Client: What surface of the target does this nanobody cover?

Consultant: It covers a patch of loops on a high-potential iron-sulfur protein, where leucines lie among serines and other polar residues. All structures and outcomes here are computed predictions, and none has been checked by experiment.

Client: Here are the sequences, each numbered sequentially rather than by an antibody scheme.

Target: MKTSRRHFLMLSVGMSSSLMLSRIAFADTADTLSEADPKAQAVGYKEDASMVDKAKFPAYTAGQTCANCSLFQGKATDTYGGCTLFGDKQVAARGWCSSYSNM

Starting nanobody: EVQLVESGGGLVQPGGSLTLSCAASGFIENILLMAWYRQAPGKKRELVAGILSDGYPNYMDSVKGRFTISRDNAKNSVYLQMNSLRAEDTAVYYCARWDLIIGPLPYTKTSWGQGTLVTVSS

Folding the sequences together gives this model.
Amino acid sequence: MKTSRRHFLMLSVGMSSSLMLSRIAFADTADTLSEADPKAQAVGYKEDASMVDKAKFPAYTAGQTCANCSLFQGKATDTYGGCTLFGDKQVAARGWCSSYSNM
Amino acid sequence: EVQLVESGGGLVQPGGSLTLSCAASGFIENILLMAWYRQAPGKKRELVAGILSDGYPNYMDSVKGRFTISRDNAKNSVYLQMNSLRAEDTAVYYCARWDLIIGPLPYTKTSWGQGTLVTVSS
């Protein structure tokens, strides 16, 4: 049984606790898609959909996220999951990019 | 305009095999990804497998080891080889394609085929 994920620490919460069993999204940051990645830039990927510039991406509609995208490979409860567009990289479930599809 | 036409569906017994084909026609440029989805009666359409423009394949866990996605660039086609078929693989299978449209503000266009029925039954 293993749902535990190793994450790099971007923890601001619980960081003071040496006994933290935080399921933190950063244990596998090396596998996480960076917004600065050229492929991510090409499709306007944001880790937080609320940061999408609607003027630049007029097709964006509030409520669209990777969590409900046809390309997302994670479970509904995952903070990060695979994306078919980005190979072995993981995307933030609350993120968005211009390749969003919900069919 | 891109048009996608699936073929190769049919009736097959459990344990059998089928090869699905998806032929693309129309203007074809800057393909990001081609993928197969399926929709069983009463269920949501779900991802089955995808293949990036560089050939990198991706599979959902339920089909790993049984299905193989491939592409033939000369024929503008993508294939899904389905082996060891099970009753739960019964669905309408759809081909989908994502294209990057280059311009001052690049965007992605998604195209869907009409579907091909696969029935796995004794």
């Amino acid at each position: 049984m293993k749902t535990s994920r190793r994450h790099f620490l971007m923890l601001s919460v619980g960081m003071s606790s040496s006994l933290m069993l935080s399921r933190i999204a950063f244990a596998d940051t090396a596998d996480t898609l960076s917004e600065a990645d050229p492929k991510a830039q090409a499709v306007g990927y944001k880790e937080d959909a609320s940061m999408v510039d609607k003027a630049k991406f007029p097709a964006y509609t509030a409520g669209q996220t990777c969590a409900n995208c046809s390309l997302f490979q994670g479970k509904a409860t995952d903070t990060y999951g695979g994306c078919t567009l980005f190979g072995d990289k993981q995307v933030a479930a609350r993120g968005w990019c211009s390749s969003y599809s919900n069919m | 305009e891109v048009q996608l036409v699936e073929s190769g569906g049919g009736l097959v017994q459990p344990g059998g095999s089928l090869t699905l084909s998806c032929a693309a026609s129309g203007f074809i440029e800057n393909i990001l990804l081609m993928a197969w989805y399926r929709q069983a009666p009463g269920k949501k359409r779900e991802l089955v497998a995808g293949i990036l423009s560089d050939g990198y394949p991706n599979y959902m866990d339920s089909v790993k080891g049984r299905f193989t996605i491939s592409r033939d660039n000369a024929k503008n086609s993508v294939y899904l080889q389905m082996n060891s078929l099970r009753a739960e693989d019964t669905a309408v299978y759809y081909c989908a394609r994502w294209d990057l449209i280059i311009g001052p503000l690049p965007y992605t266009k998604t195209s869907w085929g009409q579907g091909t029925l696969v029935t796995v039954s004794s």

Each round edits the parent, the best design so far. Round 1 makes L32->M in CDR1, with W98->M and T110->N in CDR3. What happens?

Consultant: Predicted binding is greatly reduced. In the parent, binder L32 rests on target L85, T110 grazes target S101, and W98 lies against target L71, S99 and S101, hydrogen-bonding to the S99 backbone. The variant cannot be placed reliably. Losing the tryptophan's ring and bond may contribute.

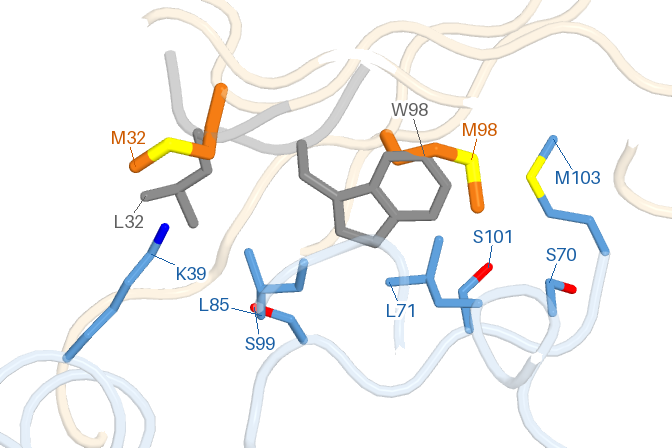
W98->M and L32->M near target L71, L85, S99 and S101, with old side chains gray, new ones orange and target residues blue. Dashes in these pictures mark polar contacts in a single prediction; the text follows the consensus of the predictions, so the two can differ.

Client: Round 2 pairs G50->R in CDR2 with Y107->N in CDR3. How does it fare?

Consultant: It is far inferior by the score, with no dependable binding position. The parent's G50 just reaches target T84, while its Y107 has no lasting contact. Arginine may simply not fit where glycine sits.

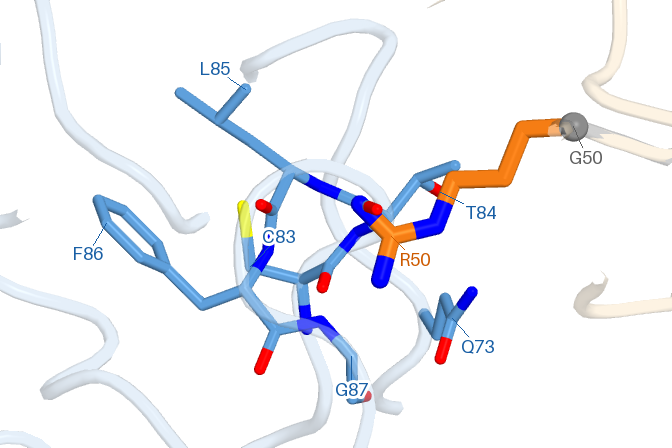
G50->R, overlaid on the parent's pose, near target Q73, T84 and L85.

Client: And round 3, with L52->T in CDR2 and Y107->G?

Consultant: The modelled interface improves greatly, and this becomes the parent. Binder T52 keeps leucine's contact with target L85, and G107 now brushes target F57 and S98. Binder L47 gains contact with target L71, and Y56 with target D88. Binder Y37 shifts its hydrogen bond from the backbone of target S70 to its side chain, while W98 leaves target S101. Smaller residues may let the loops settle better, though neither edit is isolated.

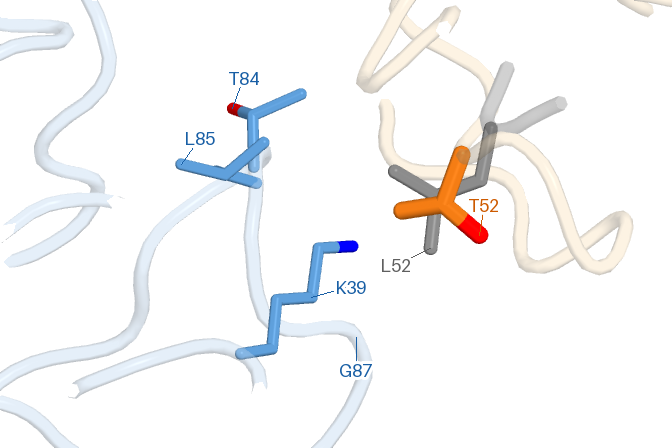
L52->T beside target T84, L85 and G87.

Client: What about T52->F and Y56->G, both in CDR2, in round 4?

Consultant: They are predicted to weaken binding sharply, leaving the nanobody's placement uncertain. Phenylalanine may crowd target L85, where threonine fits, and glycine removes the ring that lies on target G87 and D88.

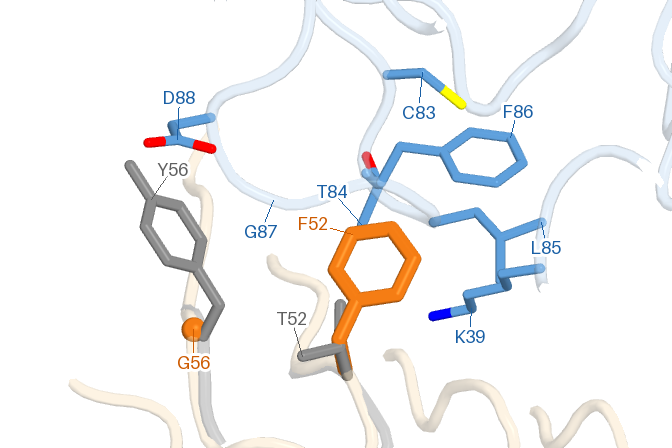
T52->F and Y56->G, overlaid on the parent's pose, near target L85, G87 and D88.

Client: Round 5 combines G50->Q with L105->I and T108->L in CDR3.

Consultant: Predicted binding falls steeply, and no convincing complex emerges. The parent's T108 hydrogen-bonds to target S98 and S99, which a leucine side chain cannot do. Binder Q50 may also crowd target T84, whereas the parent's L105 only skims target A55, K56 and P58.

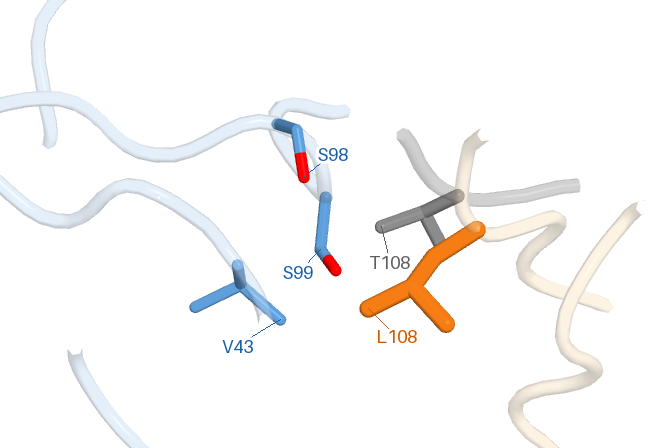
T108->L near target V43, S98 and S99.

Client: How does round 6 do, with Y56->K and L105->H?

Consultant: It is inferior by the score. Neither new residue keeps a regular contact, so binder position 56 gives up target G87 and D88, and position 105 loses its light touch around target K56.

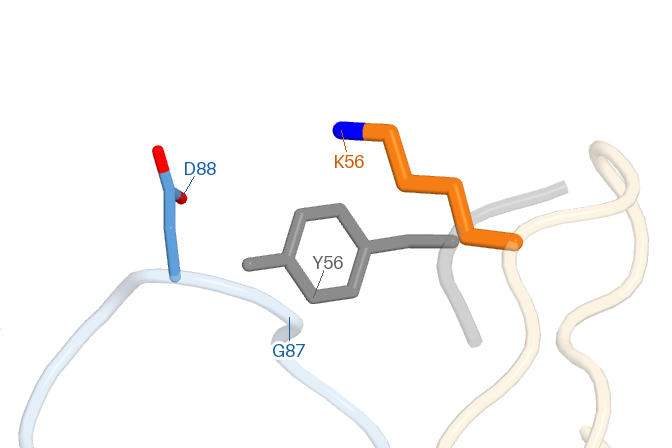
Y56->K beside target G87 and D88.

Client: Round 7 has Y56->K again, now with N58->T in CDR2.

Consultant: Predicted binding is essentially unchanged, and the parent stays. Binder T58 meets target Q73 and T84 as asparagine does, and binder K56 grazes target G87. The backbone of binder T108 gains a bond to target S98, while P106 leaves target K56. Tyrosine at 56 therefore seems dispensable here.

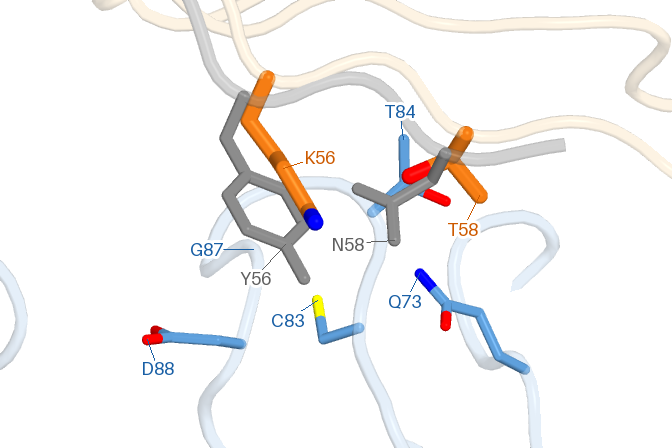
N58->T and Y56->K near target Q73, T84, G87 and D88.

Client: Round 8 brings N58->S, plus L100->F and T108->Q in CDR3. The result?

Consultant: The modelled interface deteriorates badly, and the new contacts are too uncertain to read. The parent's L100 sits against target A42, and its T108 against target S99. Larger side chains may overfill both sites, though shortening binder N58 could matter too.

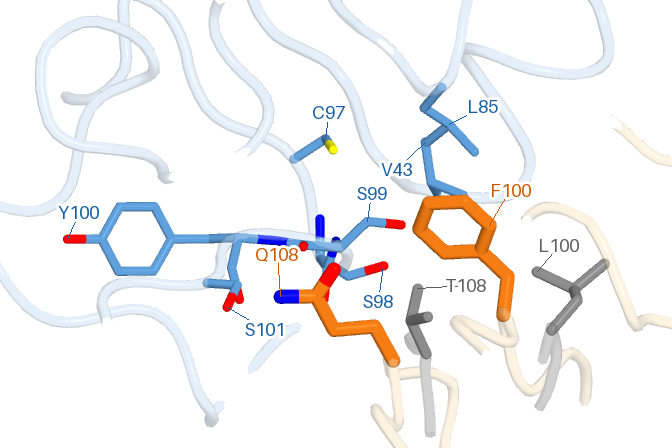
T108->Q and L100->F, overlaid on the parent's pose, near target V43, S98 and S99.

Client: And L100->K with T108->N in round 9?

Consultant: That is far inferior by the score, again without a trustworthy placement. Lysine puts a charge where leucine meets nonpolar target A42. Asparagine can hydrogen-bond, but may lack threonine's geometry for the target serines.

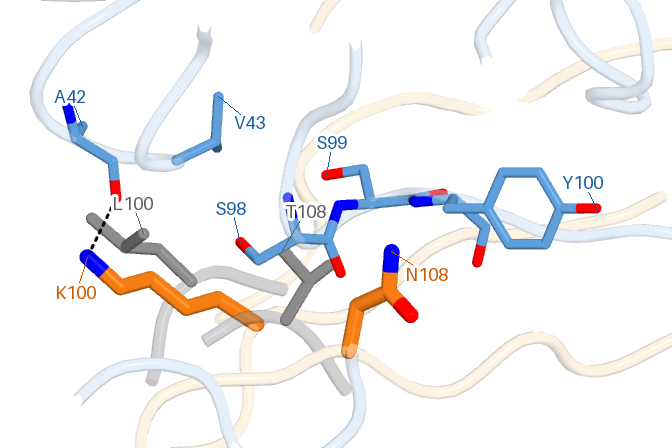
T108->N and L100->K near target A42, S98 and S99.

Client: Round 10 makes G50->A and G107->D.

Consultant: Predicted binding is much reduced. Binder A50 still grazes target T84, and D107 brushes target A59 and S98 instead of F57 and S98. Binder L47 loses target L71, although T108 gains a bond to the target S98 backbone. These modest shifts hardly explain so large a drop; glycine's size or backbone freedom may matter.

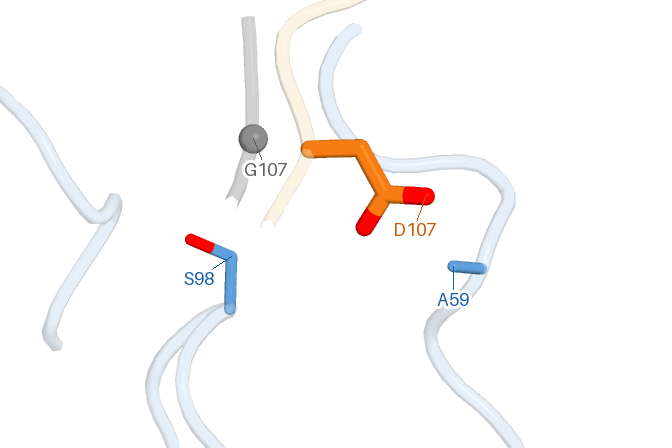
G107->D beside target A59 and S98.

Client: What follows from L33->G in CDR1, G50->A and G107->A in round 11?

Consultant: The modelled interface deteriorates severely, with no well-defined arrangement. The parent's L33 lies across target L71 and T84, and glycine probably leaves a gap there. The alanines cannot be judged separately.

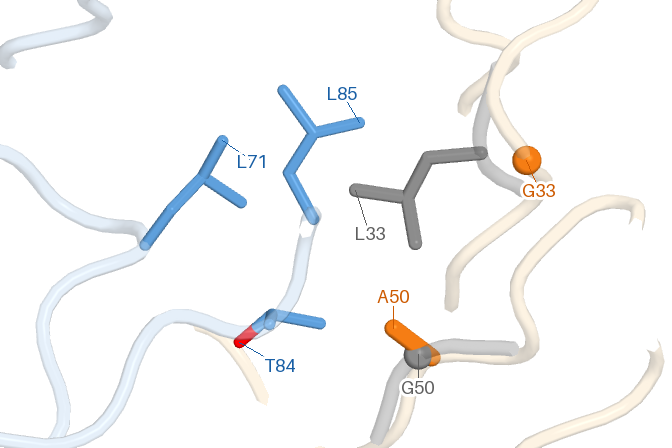
L33->G and G50->A, overlaid on the parent's pose, near target L71, T84 and L85.

Client: Round 12 pairs Y56->K with W98->M.

Consultant: Predicted binding is reduced. Binder M98 still reaches target L71 but loses the contact and backbone bond with target S99, and binder K56 finds no consistent partner. Since round 7 tolerates that lysine, losing tryptophan is the likelier cause.

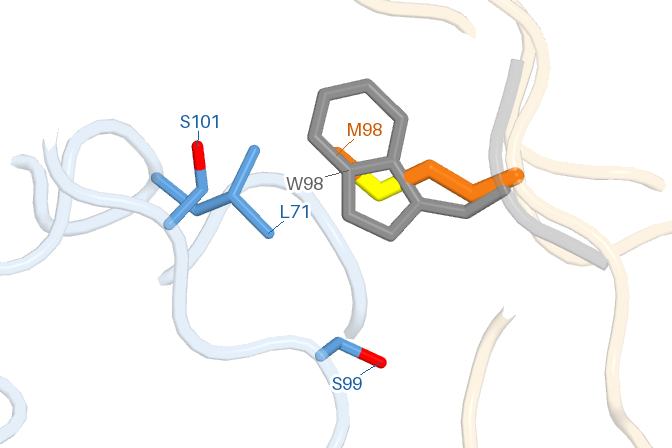
W98->M near target L71, S99 and S101.

Client: How about round 13, with L32->T, T52->Q and neighbouring S53->T?

Consultant: It is far inferior by the score, and its position on the target is unresolved. The parent's L32 and T52 both lean on target L85, while its S53 has no stable contact. More polar surroundings may suit that target leucine poorly.

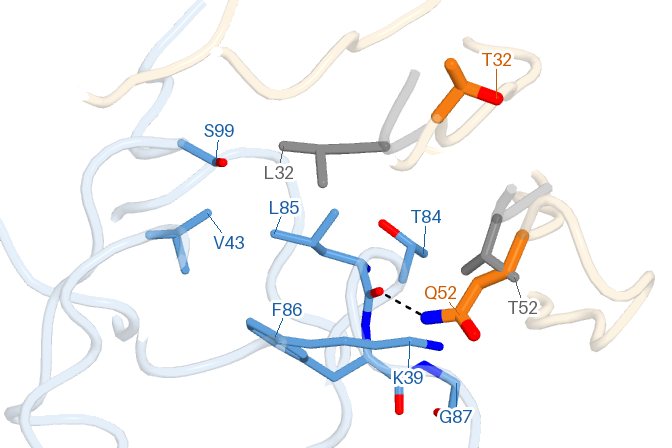
T52->Q and L32->T near target K39, V43 and L85.

Client: Round 14 makes N58->D, L100->W and L105->R.

Consultant: These are predicted to weaken binding greatly, and no reliable complex forms in the model. Tryptophan may be too bulky beside target A42, arginine could repel target K56, and aspartate brings a charge to neutral target Q73 and T84.

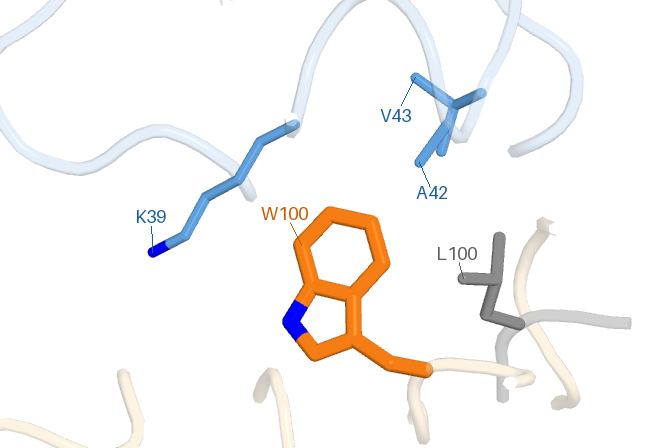
L100->W near target K39, A42 and V43.

Client: Round 15 makes T52->P, Y56->W and W98->Y.

Consultant: Predicted binding is improved, and this becomes the parent. Binder Y98 stays against target L71 and S99, trading the S99 backbone bond for one to target S101. Binder P52 only skims target K39, T84 and L85, and W56 has no persistent contact. Binder D54 gains a salt bridge with target K39, N58 a hydrogen bond to target T84, and T108 one to the target S99 backbone, while Y37 loses its bond to target S70. Proline may reshape CDR2 favorably, but the credit belongs to the combination.

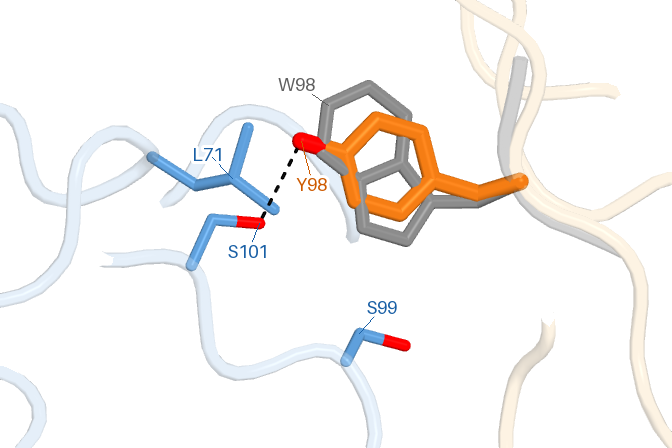
W98->Y near target L71, S99 and S101.

Client: What do P52->T, Y98->W and the CDR3 edit I101->T do in round 16?

Consultant: The modelled interface deteriorates greatly. Binder T52 regains target L85, W98 and Y37 recover their earlier bonds, and W56 settles on target G87 and D88. However, the bonds from binder Y98 to target S101, N58 to target T84 and T108 to the target S99 backbone disappear. Neither residue at binder position 101 holds the target, so contacts cannot explain any part it plays.

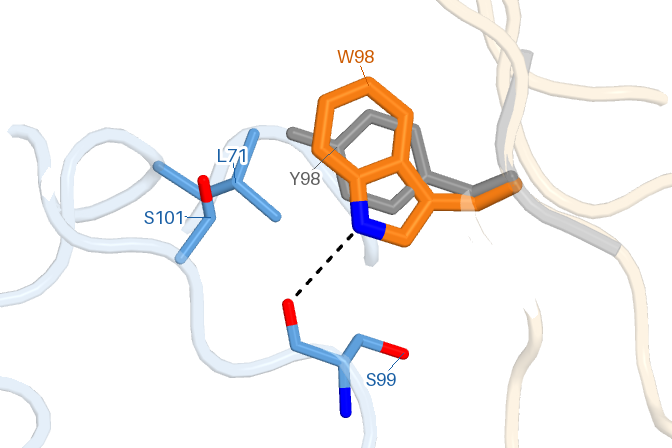
Y98->W near target L71, S99 and S101.

Client: And P52->Q with G107->T in round 17?

Consultant: Predicted binding is sharply reduced. Binder Q52 hydrogen-bonds to target K39 and meets target L85 and F86, while binder W56 and L105 also gain contacts. Yet binder D54 loses its salt bridge, N58 its bond to target T84, and T108 its close fit against target S98; binder T107 stays out of regular contact. Glutamine may compete with D54 for the target lysine.

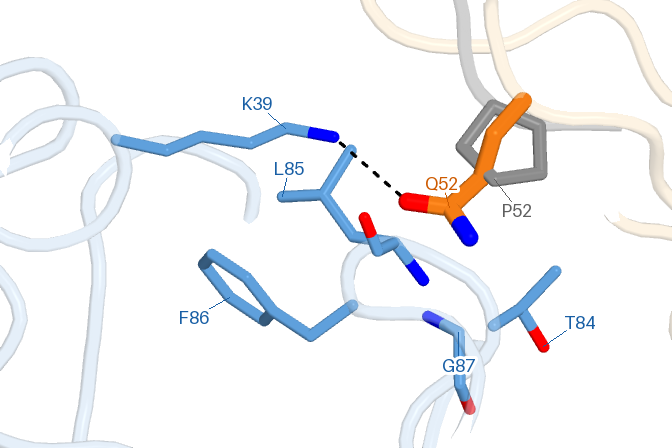
P52->Q near target K39, L85 and F86.

Client: Which design is best overall?

Consultant: The round 15 design, which is far superior to the start by the score. It carries L52->P, Y56->W, W98->Y and Y107->G.

Final nanobody: EVQLVESGGGLVQPGGSLTLSCAASGFIENILLMAWYRQAPGKKRELVAGIPSDGWPNYMDSVKGRFTISRDNAKNSVYLQMNSLRAEDTAVYYCARYDLIIGPLPGTKTSWGQGTLVTVSS

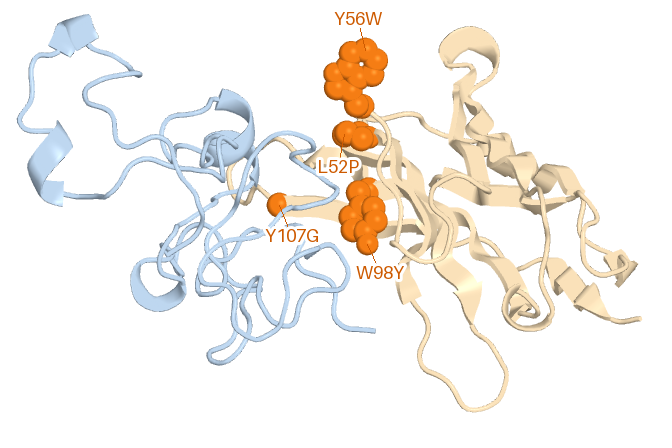
The whole final complex, with the target pale blue, the binder pale orange and side chains that differ from the start as orange spheres.

Client: So what does this target want from a binder?

Consultant: The predictions favor nonpolar cover for its hydrophobic residues: binder L32 on target V43 and L85, L33 and L47 on target L71, L100 on target A42, and framework Y37 and W112 on target M103.

They also favor well-placed polar partners: an aromatic at binder 98 that can hydrogen-bond, threonine at 108 for target S98 and S99, aspartate at 54 for target K39, and a small neutral residue such as asparagine at 58 for target Q73 and T84. Glycine appears to suit binder 50 and 107, and compact proline or threonine 52, while 56 seems more tolerant.

Because edits always come in groups, these preferences are inferences. They argue against adding bulk at 50, 52 or 107, putting a ring or charge at 100, replacing T108, or stripping the side chains that cover the target's leucines.